# Editing an antibody Fv against a GYD domain-containing protein

The target was a GYD domain-containing protein: MATYLIFTRLGPDSFKDPAEFRQLADRVSEEIRKRCPGVTWKDSYVTLGRYDIVDVVEANDQAEVERAAMIIRALARATTETMVATPWKEFLQRLG

The starting Fv, numbered sequentially along each chain, was: VH: QVQLVQSGAEVKKPGASVKVSCKAFGYVSRQSFAHWVRQAPGQGLEWVGWIAPRNGGTNYAQKFQGRVTMTRDTSISTAYMELSRLRSDDTAVYYCARDSNFPWSSDSMEYWGQGTMVTVSS VL: DIQMTQSPSSVSASVGDRVTIACRASQSVELSLNWYQQRPGKAPQLLIYAVDIVKSGVPSRFSGSGSGTDFTLTINSLQPEDFATYYCQQSLYLTRTFGGGTKLEIK

In silico complex, binder last:
């Protein structure tokens, strides 16, 4: 089980108005639920600045996280940056 | 696979209080609201309120303001609803429900408990 | 709180029929409208959210439409398992509101 951070930047073509974004987010969510059942969504944040959305996810299989990122990119017409992350306390335990 | 399990049936006298619990099994996001919805015998669904497990914030239907208190214990994944000053017309099945684990989703009340019958009689 | 009005309150139909159920909000709920199915003695189940997004595992014969204040649930080619009570519910505002329900009975 590993933790991943998925950073999403929405493009100018992602949606026209706020109601369209809600509908888009729902479509992305439903597709990920269908195709990536092994990914657990821990947290999501709307952010200001370089990225628009940050998702904290866990999965045993990296391929499912890759698929989730591609669904976001395809359906939301967005770009993503994904990084593997280690919880701080777990990292400290490894410094033994 | 989220499963919500509620506490057992309650029989109360008018004027008493009841506290119903709802424990989640499986992962439920701390961003997922916990809702309570009741259904009197032969009647439709009536939303009571929600609690946000992340910060304990609540919103109640106007009808229940001042009589309902929703709380949670995130360490055991359990939400609670307490209804005070019970009347006979509070007799209903009380359901808990949780929003989707997918924070992108705006769907509401995706997971439902089995319901708890609360009977208010003299 | 926003009022949600469903019509009809009950409908009698046969297997294979097409059924429509209406839901009206007392003020705009935009696209924040959900549909639930409740079989006798069971908890409700979410069918459709955001007007027209059909939940995974829900048969394609179910569809939703509408916006603002007027919404419709449509069931094409009714099956025996579809005889239940259906509720609309708005989720735009901080409080939530259910419609009064529509009982779908076998003719």

All structures and effects on binding described here were computed predictions, not measurements.

## The central loop and its flanks

Carrying heavy-chain Phe102→His/light-chain Leu31→Tyr, the binder was predicted to bind better than the starting design. His102 kept the packing against target Ser29, Arg33 and Trp41, and its ring nitrogens allowed hydrogen bonds to Ser29 and Trp41. The larger Tyr31 retained target Gln23 and also reached Ala19. Either edit could have helped, and both entered the baseline, the best design so far, on which each following round was built.

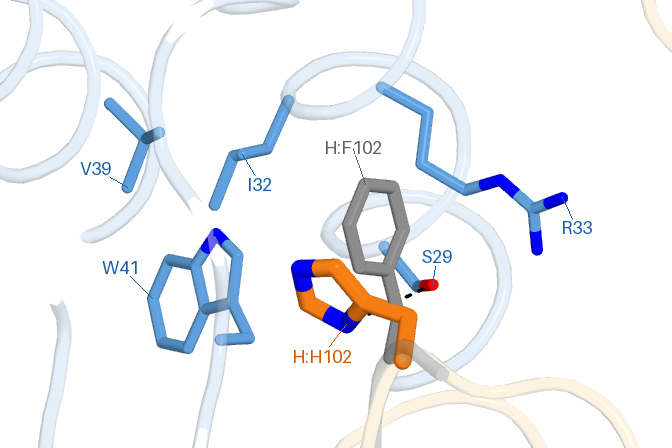
Heavy-chain Phe102→His is shown with the old side chain gray, the new one orange, and target residues including Ser29, Arg33 and Trp41 blue. Here and below, any dashes link polar atoms that lie close in one sampled model; the text goes by what most predictions agree on, which may be fewer bonds.

Once heavy-chain Glu110→Ala/light-chain Tyr49→Ile was introduced, predicted binding stayed about the same, and the baseline stood. Ala110 gave up a salt bridge to target Arg33, while Ile49 still touched target Asp26 but lost Glu30. Light-chain Lys55 formed a salt bridge with that glutamate, perhaps compensating.

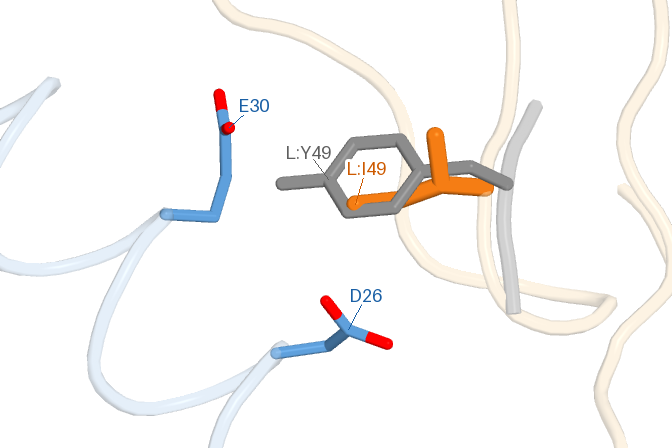
Light-chain Tyr49→Ile is shown beside target Asp26 and Glu30.

Heavy-chain Tyr27→Trp/Asn101→Tyr gave a predicted loss of affinity and was dropped. Trp27 lay against target Trp41 and Lys42 but lacked tyrosine's hydrogen bond to the Lys42 backbone. Tyr101 gained hydrogen bonds to target Ser44, while heavy-chain Ser100 lost its bond to target Arg33. The new contacts apparently did not repay the losses.

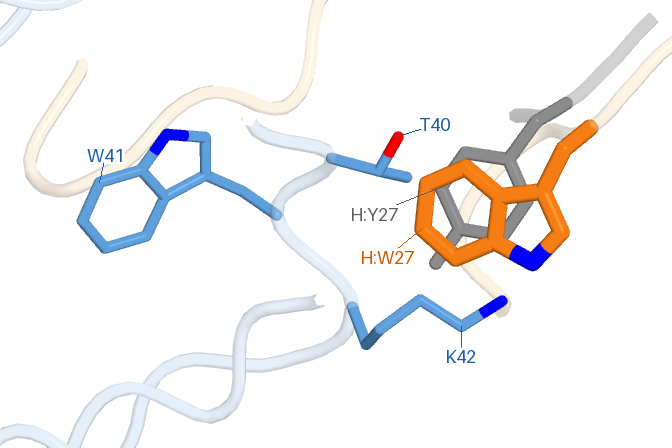
Heavy-chain Tyr27→Trp is shown with target Thr40, Trp41 and Lys42.

Given heavy-chain Asn101→Ile/light-chain Glu30→Trp, the binder was expected to bind far worse, and neither edit was kept. Position 101 only grazed target Trp41, before and after. Trp30 still rested on target Ala19 but, being neutral, could not preserve the salt bridge to Arg22. That plausibly contributed, as did a lost hydrogen bond between heavy-chain Ser106 and target Asp26.

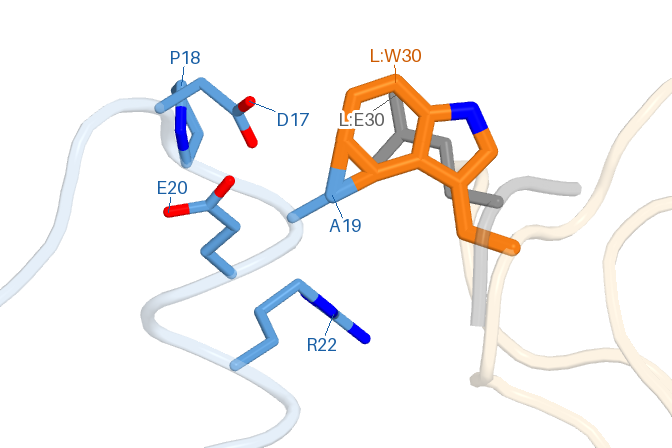
Light-chain Glu30→Trp is shown near target Ala19 and Arg22.

## In and behind the heavy-chain loops

Heavy-chain Ala34→Val/Ala52→Leu/Ser100→Asn with light-chain Leu94→Asp strengthened predicted binding, and all became part of the baseline. In CDR-H3, the third heavy-chain binding loop, Asn100 packed against target Arg33 where serine had made a hydrogen bond. Nearby, heavy-chain His102 gained contact with target Ile32. The other edited positions had no lasting contact before or after, so any contribution from them was probably indirect.

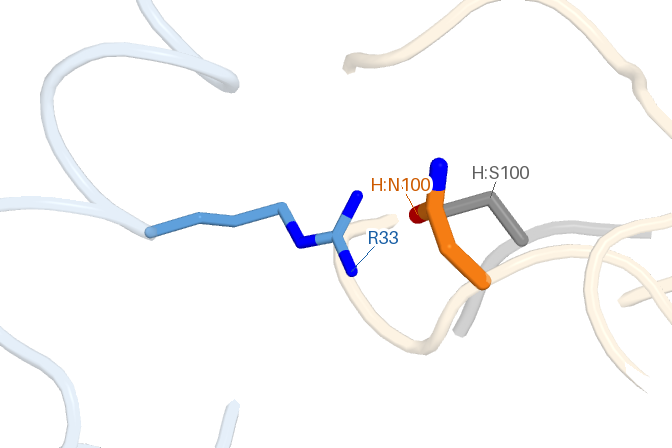
Heavy-chain Ser100→Asn is shown beside target Arg33.

With heavy-chain Tyr27→Arg/light-chain Ile53→Val in place, the binder was modelled as binding more loosely, so the baseline stayed. Arg27 made a salt bridge to target Glu58 but let go of Lys42, and heavy-chain His102 lost its packing on target Ser29 and Ile32. Val53 touched target Asp26, Arg27 and Glu30 just as isoleucine had. A new charge pair was thus no guarantee of improvement.

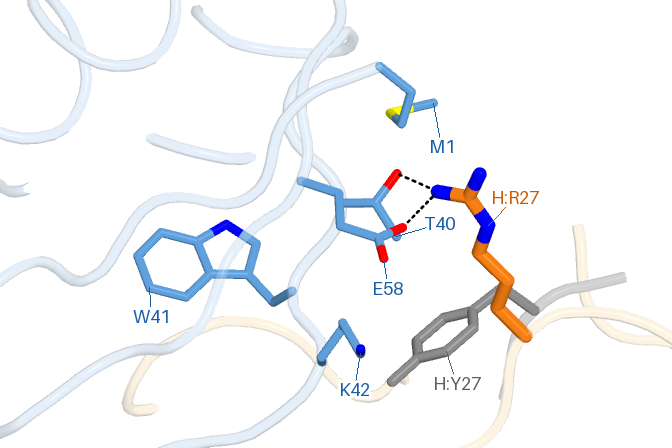
Heavy-chain Tyr27→Arg is shown with target Thr40, Lys42 and Glu58.

The heavy-chain Ser32→Asn/Asp99→Gly variant brought a predicted affinity gain and became the baseline. Neither position touched the target steadily in either form, so their own contacts did not explain the result. Heavy-chain Ser105 gained a hydrogen bond to target Ser29, while heavy-chain Gln31 lost one to the backbone of target Ser44. Glycine's flexibility, or the removal of a charge, may have let CDR-H3 settle differently.

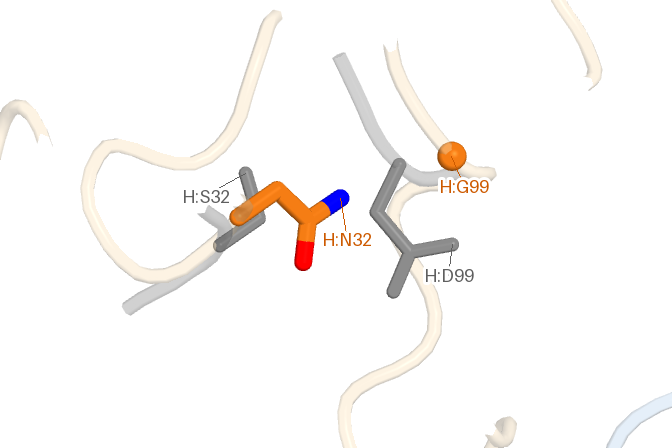
Heavy-chain Ser32→Asn/Asp99→Gly is shown, with no target residue near enough to draw.

When the binder received heavy-chain Asn32→Ser/Phe33→Gly/Asn100→Arg with light-chain Tyr93→Asn, it was expected to bind far worse, and the edits were discarded. Arg100 reached target Glu30 with a salt bridge but put positive charge beside target Arg33, where neutral asparagine had sat. The other positions made no steady contact, although removing aromatic rings could have deprived the loops of support.

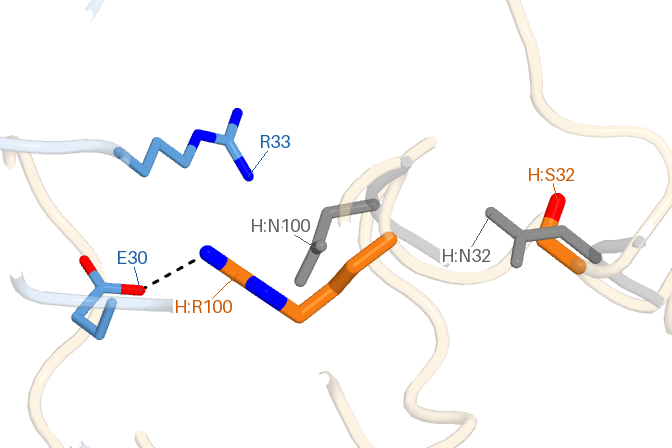
Heavy-chain Asn100→Arg/Asn32→Ser is shown with target Glu30 and Arg33.

## Along the target's helix and strand

Heavy-chain Gln31→Tyr with light-chain Tyr31→Asp/Ile53→Ala/Val54→His greatly weakened predicted binding and was set aside. Heavy-chain Tyr31 replaced a hydrogen bond to target Asp43 with packing on Asp43 and Tyr45. On the light chain, Asp31 lost target Ala19, and Ala53 lost target Asp26 and Arg27 and scarcely reached Glu30. Thinner coverage of the helix may have outweighed a new backbone hydrogen bond from light-chain His54 to target Arg33.

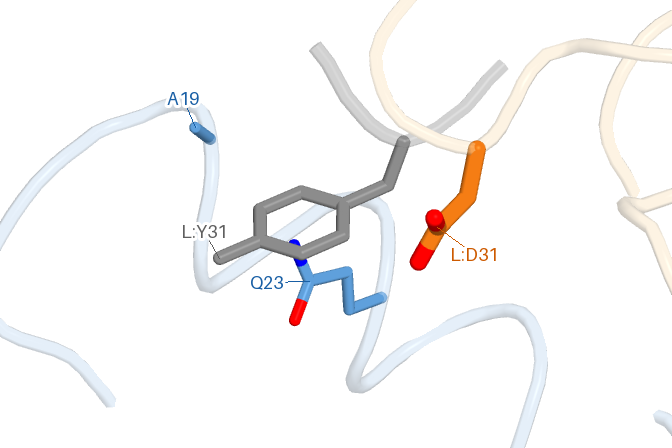
Light-chain Tyr31→Asp is shown beside target Ala19 and Gln23.

Once heavy-chain Asn32→Ser/His102→Asn was made, modelled binding was looser, leaving the baseline unchanged. Position 32 remained out of steady contact. Histidine had spanned target Ser29, Ile32, Arg33 and Trp41, whereas Asn102 touched only Arg33. Asparagine is also polar, but it lacks the ring that seemed to fill this space.

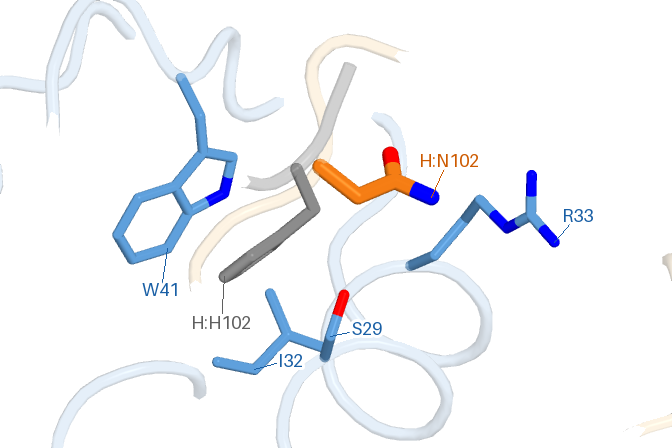
Heavy-chain His102→Asn is shown among target Ser29, Ile32, Arg33 and Trp41.

The round combining heavy-chain Ser105→Thr/Ser106→Pro/Tyr111→His with light-chain Tyr49→Phe gave a large predicted loss and was not carried forward. The variant could not be placed reliably on the target, so its contacts were unknown. In the baseline, Ser105 hydrogen-bonded to target Ser29, Ser106 to target Asp26 and Tyr49 to target Glu30, while Tyr111 skimmed target Arg33. Proline has neither a hydroxyl nor a backbone NH, making the Asp26 bonds one plausible casualty.

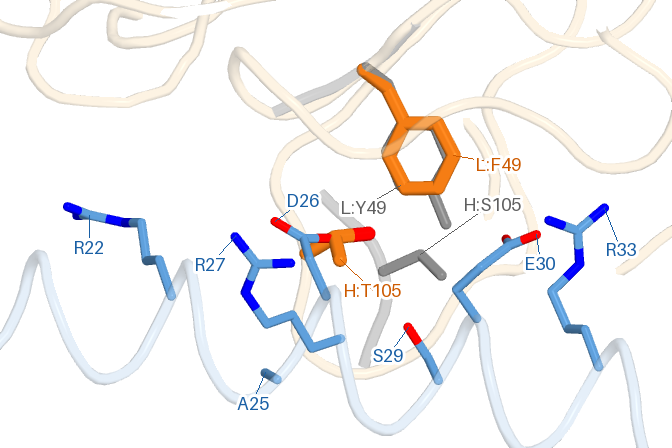
Light-chain Tyr49→Phe and heavy-chain Ser105→Thr are overlaid on the baseline's pose, near target Asp26, Ser29 and Glu30.

Given heavy-chain Pro103→Thr/Trp104→Tyr, the binder was expected to bind worse, and the baseline held. Trp104 had nestled among target Ala25, Val28, Ile53 and Ile72 while hydrogen-bonding to Asp55. The smaller tyrosine kept Ala25 and Val28 and touched Trp41 but lost the rest, suggesting a poorer fit to this largely hydrophobic pocket. Thr103 exchanged proline's packing on target Trp41 and Ser44 for contact with Asp43 and hydrogen bonds to Ser44.

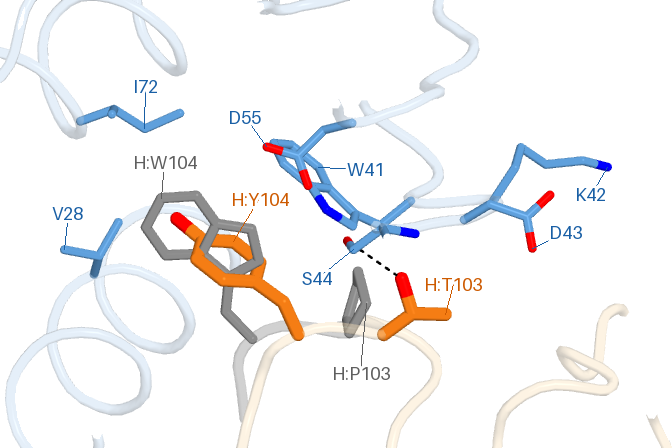
Heavy-chain Pro103→Thr/Trp104→Tyr is shown with target Val28, Trp41, Ser44, Asp55 and Ile72.

## The strand's edge and the charged helix face

Heavy-chain Tyr27→His/light-chain Tyr49→Phe weakened predicted binding and was not retained. His27 kept target Lys42 but lost Thr40. Phe49, lacking the hydroxyl, kept target Asp26 but lost Glu30. Since isoleucine at 49 had shed the same contacts in a round without evident cost, position 27 was the likelier cause, though neither edit was tested alone.

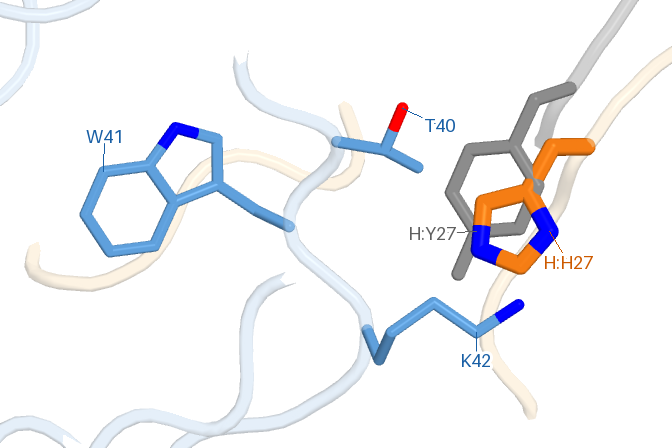
Heavy-chain Tyr27→His is shown beside target Thr40, Trp41 and Lys42.

Carrying heavy-chain Asn100→Ser/His102→Asn, the binder was predicted to bind worse than the baseline, which remained in place. Ser100 traded packing on target Arg33 for a hydrogen bond, and Asn102 again lost target Ser29, Ile32 and Trp41. The repetition supported a role for the histidine ring, although each Asn102 round also reversed another earlier edit.

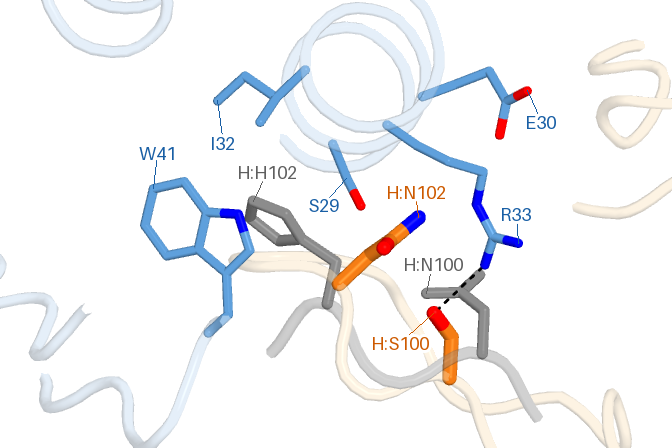
Heavy-chain Asn100→Ser/His102→Asn is shown with target Ser29, Ile32, Arg33 and Trp41.

With heavy-chain Tyr27→Gln/Glu110→Trp and light-chain Tyr49→Arg/Ile53→Ser installed, modelled binding was looser, and the edits were dropped. Arg49 formed salt bridges with target Asp26 and Glu30. However, Gln27 lost target Lys42, Trp110 lost the salt bridge to target Arg33, and the small Ser53 hardly met the helix. These scattered losses seemed to outweigh the better charge match.

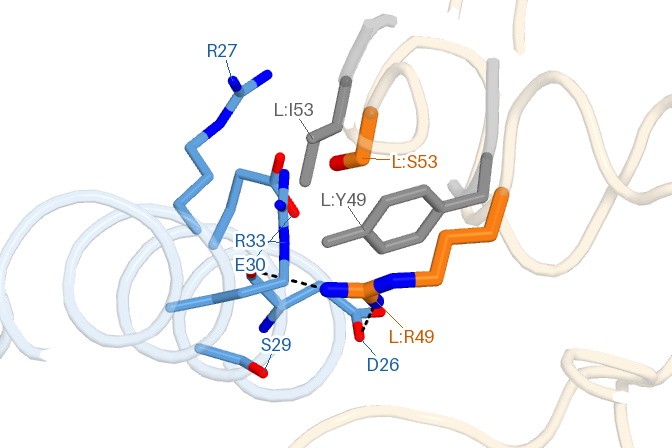
Light-chain Tyr49→Arg/Ile53→Ser is shown near target Asp26, Arg27 and Glu30.

The heavy-chain Glu110→Leu/light-chain Ala50→Met variant showed a large predicted affinity loss and was rejected. Leu110 lay against target Arg33 without pairing its charge. Alanine had touched only target Asp26, whereas Met50 also reached Arg22 and Gln23. Meanwhile, heavy-chain Asn100 and His102 both came away from target Arg33. Added bulk at 50 may have shifted the fit, since Glu110 had earlier been replaced without a clear penalty.

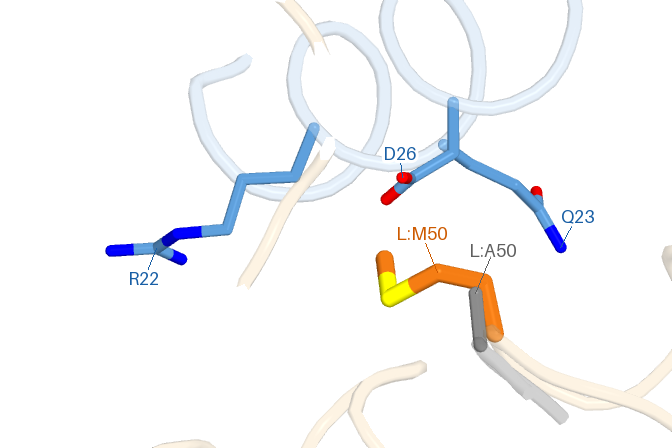
Light-chain Ala50→Met is shown with target Arg22, Gln23 and Asp26.

## The whole interface

The best design carried heavy-chain Ser32→Asn/Ala34→Val/Ala52→Leu/Asp99→Gly/Ser100→Asn/Phe102→His and light-chain Leu31→Tyr/Leu94→Asp. It was predicted to bind far better than the start, through a confidently modelled interface.

Its sequence was: VH: QVQLVQSGAEVKKPGASVKVSCKAFGYVSRQNFVHWVRQAPGQGLEWVGWILPRNGGTNYAQKFQGRVTMTRDTSISTAYMELSRLRSDDTAVYYCARGNNHPWSSDSMEYWGQGTMVTVSS VL: DIQMTQSPSSVSASVGDRVTIACRASQSVEYSLNWYQQRPGKAPQLLIYAVDIVKSGVPSRFSGSGSGTDFTLTINSLQPEDFATYYCQQSLYDTRTFGGGTKLEIK

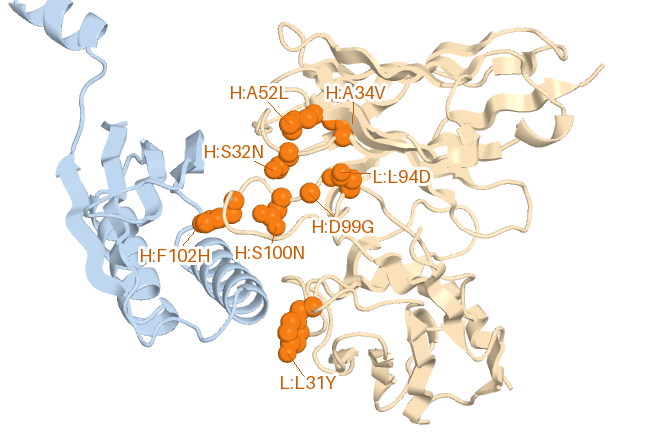
The final complex is shown with the target pale blue, the binder pale orange, and side chains differing from the start as orange spheres.

The predictions favored a CDR-H3 that combined close packing with well-placed polar groups. On the heavy chain, that meant a large aromatic Trp104 in the hydrophobic pocket, Pro103 against the strand, and a polar ring at 102 between target Ser29 and Trp41. Serines at 105 and 106 hydrogen-bonded to the helix, neutral Asn100 lay against target Arg33, and Tyr27 covered target Thr40 and Lys42.

On the light chain, they favored an acid at 30 facing target Arg22, tyrosine at 31, a small residue at 50 and hydrophobic isoleucine at 53. Light-chain Tyr49 and heavy-chain Glu110 appeared more negotiable, though replacing them never brought a gain.

Because edits came in groups, these preferences remained inferences. Overall, the predictions argued against shrinking the heavy-chain side chains at 102 and 104, placing positive charge beside target Arg33, crowding light-chain position 50, or giving up established packing for a new salt bridge.